# Editing a nanobody against a cupin barrel protein

The target is the Cupin 2 conserved barrel domain-containing protein from *Polynucleobacter asymbioticus*.

Target sequence: MRCIRLWTDAEGISRFEEGRIALKDGGTVNFLSDKFSTKSISFAETKAGESLQWHNAPAKQFVITLRGTLDFWNKVDEHVVITPGDILLAEDVTGPGHSWKLIGDDPWRRAYVILETDGDLAFIKN

Starting nanobody, numbered sequentially along the chain: QVQLVESGGGLVQAGGSLRLSCAASGSISSLNQMGWYRQAPGKQRELVATINTDGDTFYADSVKGRFTISRDNAKNTVYLQMNSLKPEDTAVYYCRHLNYYGPYAVEYWGQGTQVTVSS

The two are predicted to dock like this:
Amino acid sequence: MRCIRLWTDAEGISRFEEGRIALKDGGTVNFLSDKFSTKSISFAETKAGESLQWHNAPAKQFVITLRGTLDFWNKVDEHVVITPGDILLAEDVTGPGHSWKLIGDDPWRRAYVILETDGDLAFIKN
Amino acid sequence: QVQLVESGGGLVQAGGSLRLSCAASGSISSLNQMGWYRQAPGKQRELVATINTDGDTFYADSVKGRFTISRDNAKNTVYLQMNSLKPEDTAVYYCRHLNYYGPYAVEYWGQGTQVTVSS
């Protein structure tokens, strides 16, 4: 499960870190994560062709993309592409933040999971 | 529903100064961002400056050292002090307000105010 960690560095710049959700051997046919306490889950859909420039993550959260392809970028023009099934661990709650735009004709359908625990416990960098 | 009213635009000589104001009213979230964008004829709208509720600021490279963003949280008003103006700063300046509602960011735009810098 691909996971991009989005965080604010010491200079206040949003950074992207490629990784995955930590999964452990669950015995028979399953690979399982640890359980994490959450404050809420919610869902959103944004029309195709939309974008949002320069904003922070409003809270530390998972953003789970179910449909749509997005180009995300930071102030220093580093880019990542998010596709369906990708997880964004959004932790850049300070600084100028990041921007995104939808690519192609699909809407962006996603779930937001606001975390009570440290989301970095779920993340393994590549 | 947020309404934005910009003011302070006008005609100014190169090297001069202007102060833009934008008052937000309506359903203002406790966590929000206010900012200024500008659009010159034939160009895309570009970021000028942002300021978060806690006072954290960000500036586009083209305006650093010349422009200062500030806010009055009690009035939900953002200001842009523009010093050392250049003809290249000529544009319509738009106020942008982001309300943060839990995981969501919802943006609102003002109608814009014209800034014209003569050589």
């Amino acid at each position: 499960m691909r996971c991009i960690r989005l965080w604010t560095d010491a200079e206040g710049i949003s950074r992207f870190e490629e990784g995955r959700i930590a999964l452990k051997d669950g015995g028979t046919v399953n690979f399982l994560s640890d359980k994490f306490s959450t404050k809420s889950i919610s869902f959103a859909e944004t029309k195709a062709g939309e974008s949002l420039q320069w904003h922070n993550a409003p809270a530390k959260q998972f953003v789970i993309t179910l449909r749509g392809t997005l180009d995300f970028w930071n102030k220093v023009d580093e880019h990542v592409v998010i596709t369906p099934g990708d997880i964004l661990l959004a932790e850049d709650v300070t600084g100028p933040g990041h921007s995104w735009k939808l690519i192609g004709d699909d809407p962006w359908r996603r779930a937001y999971v606001i975390l009570e625990t440290d989301g970095d416990l779920a993340f393994i960098k590549n | 529903q947020v309404q934005l009213v910009e003011s302070g635009g006008g005609l100014v000589q190169a090297g001069g100064s202007l102060r833009l104001s934008c008052a937000a009213s309506g359903s203002i979230s406790s966590l929000n961002q206010m900012g200024w964008y500008r659009q010159a004829p034939g160009k895309q709208r570009e970021l000028v400056a942002t300021i978060n509720t806690d006072g954290d600021t960000f500036y586009a490279d083209s305006v650093k050292g010349r422009f200062t963003i500030s806010r009055d949280n009690a009035k939900n008003t953002v200001y842009l002090q523009m010093n050392s103006l250049k003809p290249e700063d000529t544009a319509v300046y738009y106020c942008r307000h982001l309300n943060y509602y839990g995981p969501y960011a919802v943006e609102y735009w003002g109608q814009g105010t014209q800034v014209t810098v003569s050589s």

All structures and binding effects described here are computed, not measured.

## Round 1: F to W at position 58, P to T at position 103

The binder's F58, in CDR2, rests against the target's K75 and P96, while P103, in CDR3, lies on the target's Y112 and I114. With both replaced, the design is neither a better nor a poorer predicted binder, and the starting sequence remains the current lead.

W58 meets the target's G12, G95 and P96 but leaves K75. T103 keeps proline's partners and adds the target's Q61, and the binder's Y100 gains a hydrogen bond to the target's N56. The added contacts bring no evident net benefit.

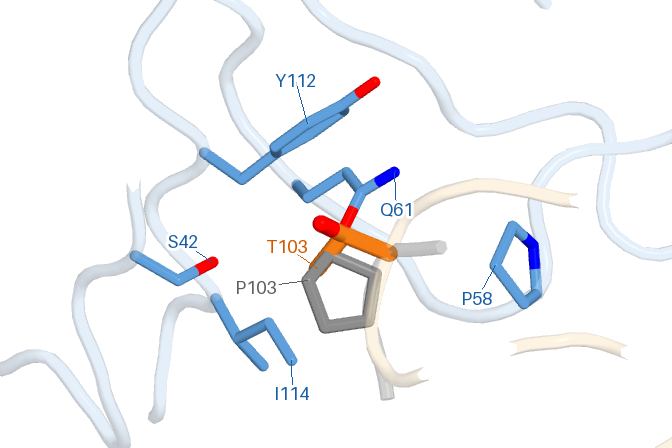
P to T at position 103, with the old side chain gray, the new one orange, and target residues including Q61, Y112 and I114 blue. Throughout, dashed lines are the polar contacts of just the one model drawn; the text goes by what most predictions agree on, which may be fewer bonds.

## Round 2: Y to N at position 100, P to Y at position 103

In CDR3, Y100 hydrogen-bonds to the backbone of the target's N56 and leans on its P58, while P103 covers the target's Y112 and I114. The pair of edits gives a poorer predicted binder and is dropped.

No reliable pose emerges. Losing a ring at 100 or adding one at 103 could each be responsible.

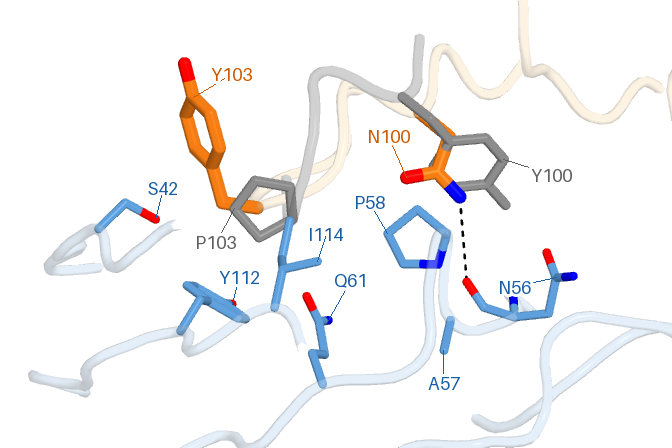
Y to N at position 100 and P to Y at position 103, with target residues including N56, P58, Y112 and I114.

## Round 3: F to Y at position 58, P to G at position 103

The binder's F58 contacts the target's K75 and P96, and P103 contacts the target's Y112 and I114. This variant is a better predicted binder and becomes the current lead.

Y58 retains the target's P96, and the backbone of G103 hydrogen-bonds to the target's Q61, although Y100 loses its bond to the target's N56 backbone. Unlike proline, glycine has a backbone NH and can adopt many conformations, which may help the loop settle. Neither edit can be credited alone.

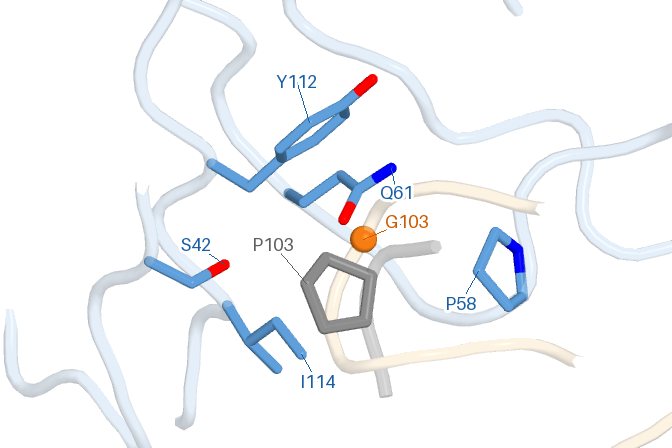
P to G at position 103, with target residues including Q61, Y112 and I114.

## Round 4: Y to F at position 100, G to N at position 103

The binder's Y100 now leans on the target's P58, and G103 makes its backbone bond to the target's Q61. Changing both yields a far poorer predicted binder, so the current lead stands.

The binder cannot be placed with confidence. Either the missing hydroxyl at 100 or the added side chain at 103 might be the cause.

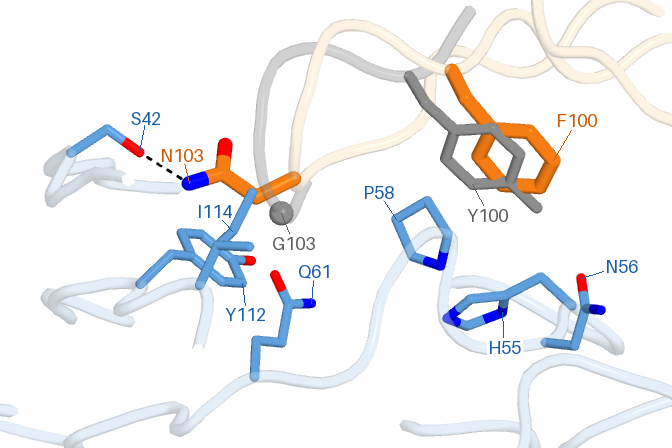
Y to F at position 100 and G to N at position 103, with target residues including N56, P58 and Q61.

## Round 5: L to F at position 98

L98, in CDR3, only grazes the target's L52 and H55. Phenylalanine here makes a poorer predicted binder and is not kept.

F98 packs against the target's H55, and the binder's Q33 and Y100 gain hydrogen bonds to the target's N56. However, the binder's framework residue L47 shifts from the target's W54 to P96, while Y104 loses the target's A44 and E107 loses the target's L52. The ring may win its local contact by displacing the surrounding interface.

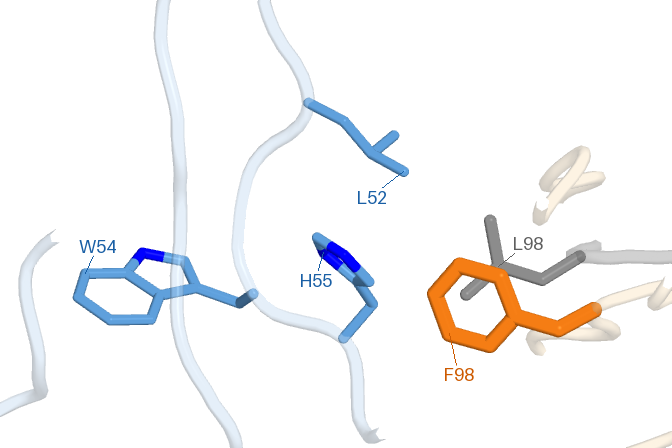
L to F at position 98, with the target's L52, W54 and H55.

## Round 6: Y to A at position 104

Y104, in CDR3, lies across the strand residues A44 and Y112 of the target. The alanine variant is a far better predicted binder and takes over as the current lead.

A104 still touches the target's Y112, and Y100 recovers its bond to the target's N56 backbone. A methyl group plausibly suits this spot by preserving nonpolar contact while letting the loop sit more comfortably than a bulky ring allows.

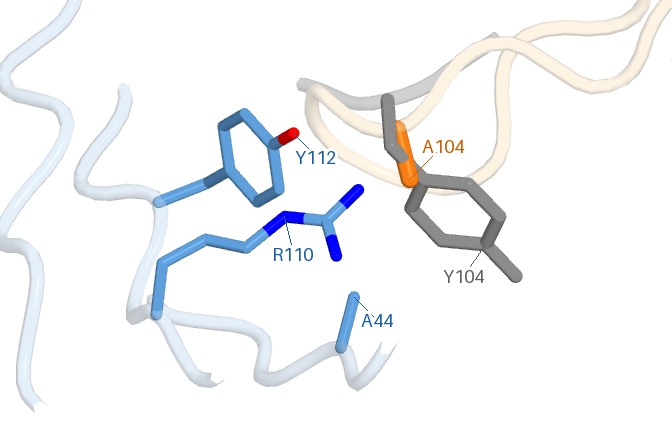
Y to A at position 104, with the target's A44, R110 and Y112.

## Round 7: G to P at position 102, A to Y at position 104

G102, in CDR3, brushes the target's S42, P58 and I114, and A104 sits on the target's Y112. A far poorer predicted binder results, and both edits are discarded.

The model finds no dependable pose. Restoring tyrosine undoes the previous gain and probably contributes; proline's own effect is unresolved.

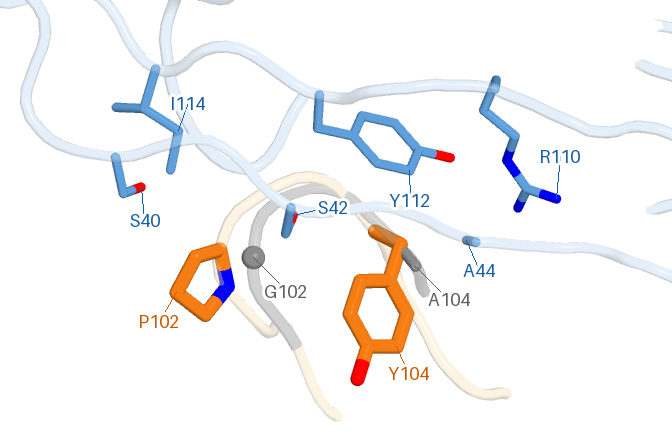
G to P at position 102 and A to Y at position 104, with target residues including S42, A44, Y112 and I114.

## Round 8: Y to F at position 100

The binder's Y100 bonds to the backbone of the target's N56 and packs against its P58. As a predicted binder, the variant is about level with the current lead, which keeps its tyrosine.

F100 holds on to the target's P58 without the hydrogen bond, so the ring seems to matter more than the hydroxyl. This points to N103 as the likelier problem in round 4, although the background differed.

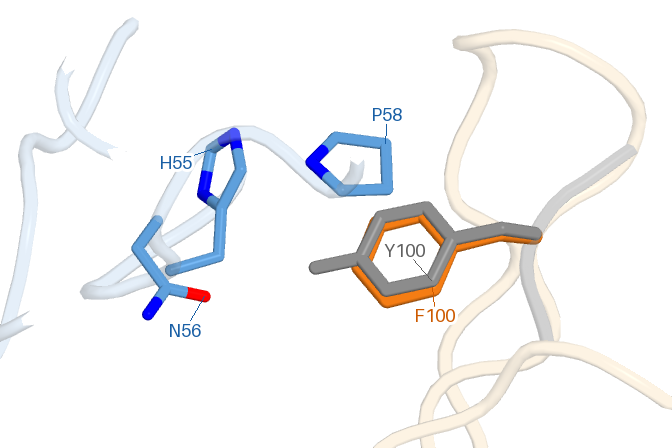
Y to F at position 100, with the target's H55, N56 and P58.

## Round 9: Q to A at position 33, G to P at position 103

Q33, in CDR1, hydrogen-bonds to the target's N56, while G103 lightly touches the target's S42, P58, Q61 and Y112. Together the edits produce a far poorer predicted binder and are set aside.

The pose is uncertain. Alanine cannot make glutamine's side-chain bond and proline stiffens the loop, but their effects cannot be separated.

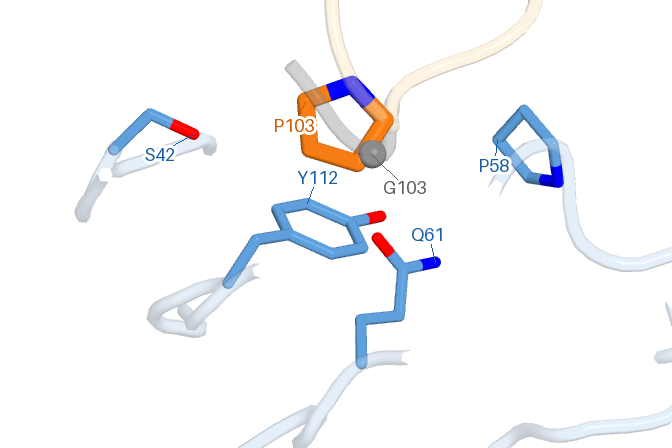
G to P at position 103, with the target's S42, P58, Q61 and Y112.

## Round 10: G to F at position 103

The binder's G103 skims the target's S42, P58, Q61 and Y112. This single edit makes a far poorer predicted binder, leaving the current lead in place.

F103 packs against the target's P58, Y112 and I114. These chemically sensible contacts do not explain the loss; the loop may depend on glycine's flexibility or close approach.

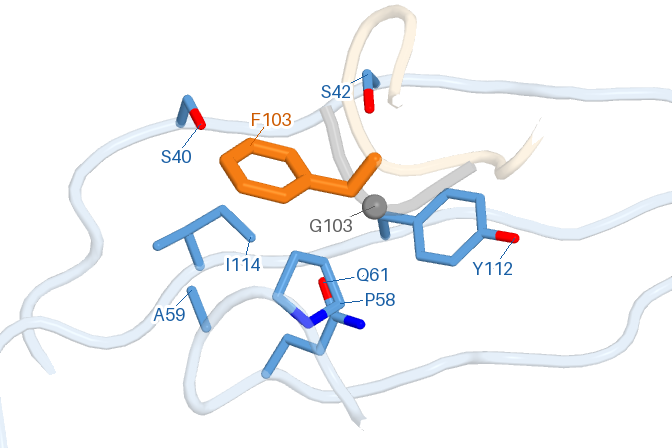
G to F at position 103, with target residues including P58, Y112 and I114.

## Round 11: G to R at position 103, A to G at position 104

The binder's G103 lies lightly against the target's S42, P58, Q61 and Y112, and A104 packs on that same Y112. The resulting design is a far poorer predicted binder and is not carried forward.

No trustworthy pose is found. A long charged side chain may fit badly at 103, and glycine removes the methyl contact at 104; either could matter.

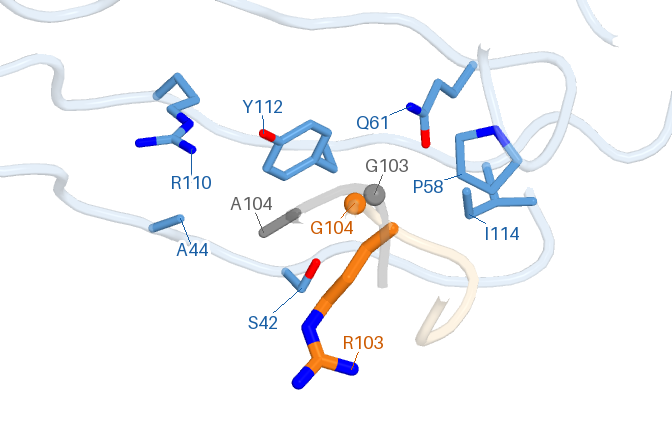
G to R at position 103 and A to G at position 104, with target residues including S42, Q61 and Y112.

## Round 12: L to I at position 31, A to P at position 105

L31, in CDR1, rests on the target's P58, and A105, in CDR3, just reaches the target's L52. The two edits give a better predicted binder, which becomes the current lead.

I31 keeps the same partner, while P105 packs more fully against the target's L52. Proline may offer that leucine more nonpolar surface and steady the loop, though isoleucine could share the credit.

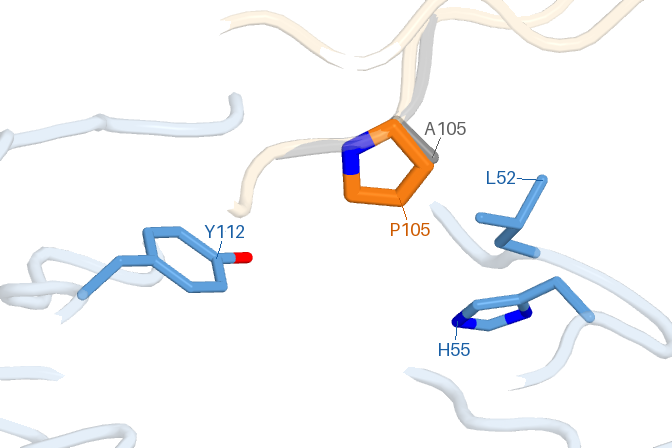
A to P at position 105, with the target's L52, H55 and Y112.

## Round 13: G to F at position 103

In the new lead, G103 grazes the target's S42, P58, Q61, Y112 and I114. Phenylalanine again makes a far poorer predicted binder and is dropped.

Its ring meets the target's P58, Y112 and I114 as before, so the changes at 31 and 105 apparently do nothing to accommodate it.

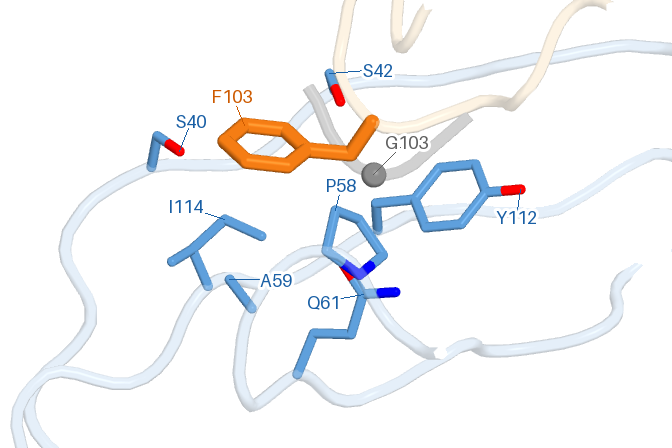
G to F at position 103, with target residues including S42, P58, Y112 and I114.

## Round 14: G to W at position 103

The binder's G103 has the same faint contacts, including the target's P58, Y112 and I114. With tryptophan the design is a poorer predicted binder, and glycine stays.

W103 spreads over the target's P58, A59, Y112 and I114. It costs less than the smaller phenylalanine, so bulk alone cannot explain the pattern. Its broader packing may partly offset the loss of glycine.

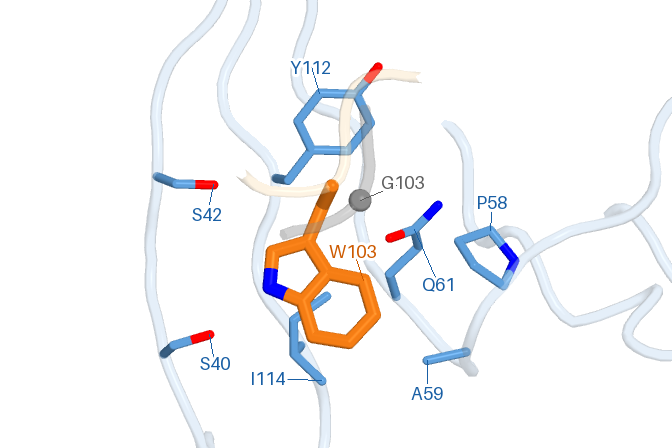
G to W at position 103, with target residues including P58, A59, Y112 and I114.

## Round 15: R to V at position 96, Y to K at position 100

R96, in CDR3, hydrogen-bonds to the backbone of the target's Q53 and W54, while Y100 engages the target's N56 backbone and P58. Replacing both leaves a far poorer predicted binder, which is discarded.

The binder has no well-defined pose. Valine lacks arginine's hydrogen-bond donors and lysine lacks tyrosine's ring, so either loss may contribute.

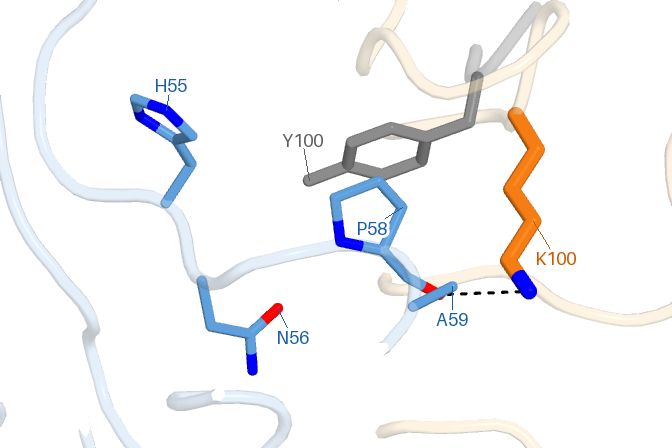
Y to K at position 100, with the target's H55, N56, P58 and A59.

## Round 16: I to V at position 31, G to L at position 103

The binder's I31 contacts the target's P58, and G103 brushes the target's S42, P58, Q61, Y112 and I114. The outcome is a far poorer predicted binder, and the current lead holds.

V31 still reaches the target's P58, and L103 packs against the target's Y112 and I114. Earlier results make losing glycine the likelier cause, but this round does not isolate it.

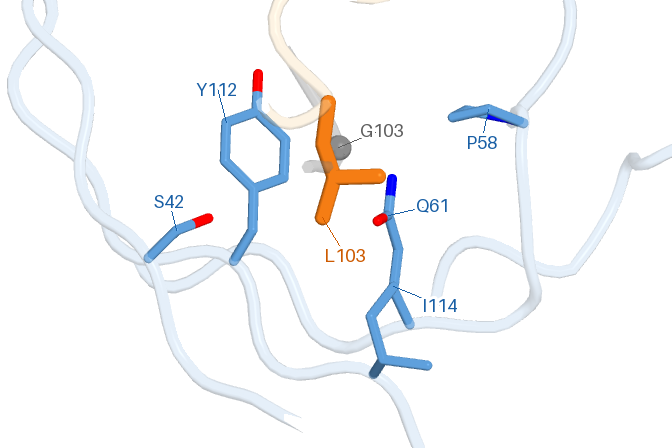
G to L at position 103, with target residues including Q61, Y112 and I114.

## The final design

The best design overall comes from round 12 and is a far better predicted binder than the start, with a confidently modelled interface. It carries L to I at position 31, F to Y at position 58, P to G at position 103, Y to A at position 104 and A to P at position 105.

Final sequence: QVQLVESGGGLVQAGGSLRLSCAASGSISSINQMGWYRQAPGKQRELVATINTDGDTYYADSVKGRFTISRDNAKNTVYLQMNSLKPEDTAVYYCRHLNYYGGAPVEYWGQGTQVTVSS

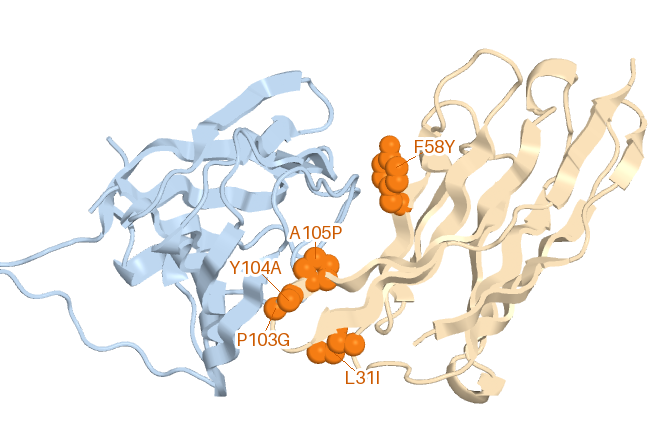
The whole final complex, with the target pale blue, the binder pale orange and the side chains that differ from the start as orange spheres.

## What this target wants from a binder

The predictions favor a binder that grips the target's loop from L52 to P58. The binder's R96 supplies hydrogen bonds to the backbone of the target's Q53 and W54. Nonpolar side chains do much of the rest: I31 on the target's P58, L47 on its W54, L98 on its H55, and P105 on its L52, which the binder's E107 also touches. An aromatic ring at 100, tyrosine or phenylalanine, covers the target's P58. On another loop, the binder's D56 and Y58 meet the target's T94 and P96, respectively.

Against the target's strands, around Y112 and I114, the predictions favor glycine at binder position 103 and alanine at 104. They disfavor tyrosine at 104, phenylalanine at 98, and phenylalanine or tryptophan at 103. Every other replacement of G103 also fares badly, though always alongside another edit. On this part of the target, a compact CDR3 tip appears to be worth more than extra side-chain contact.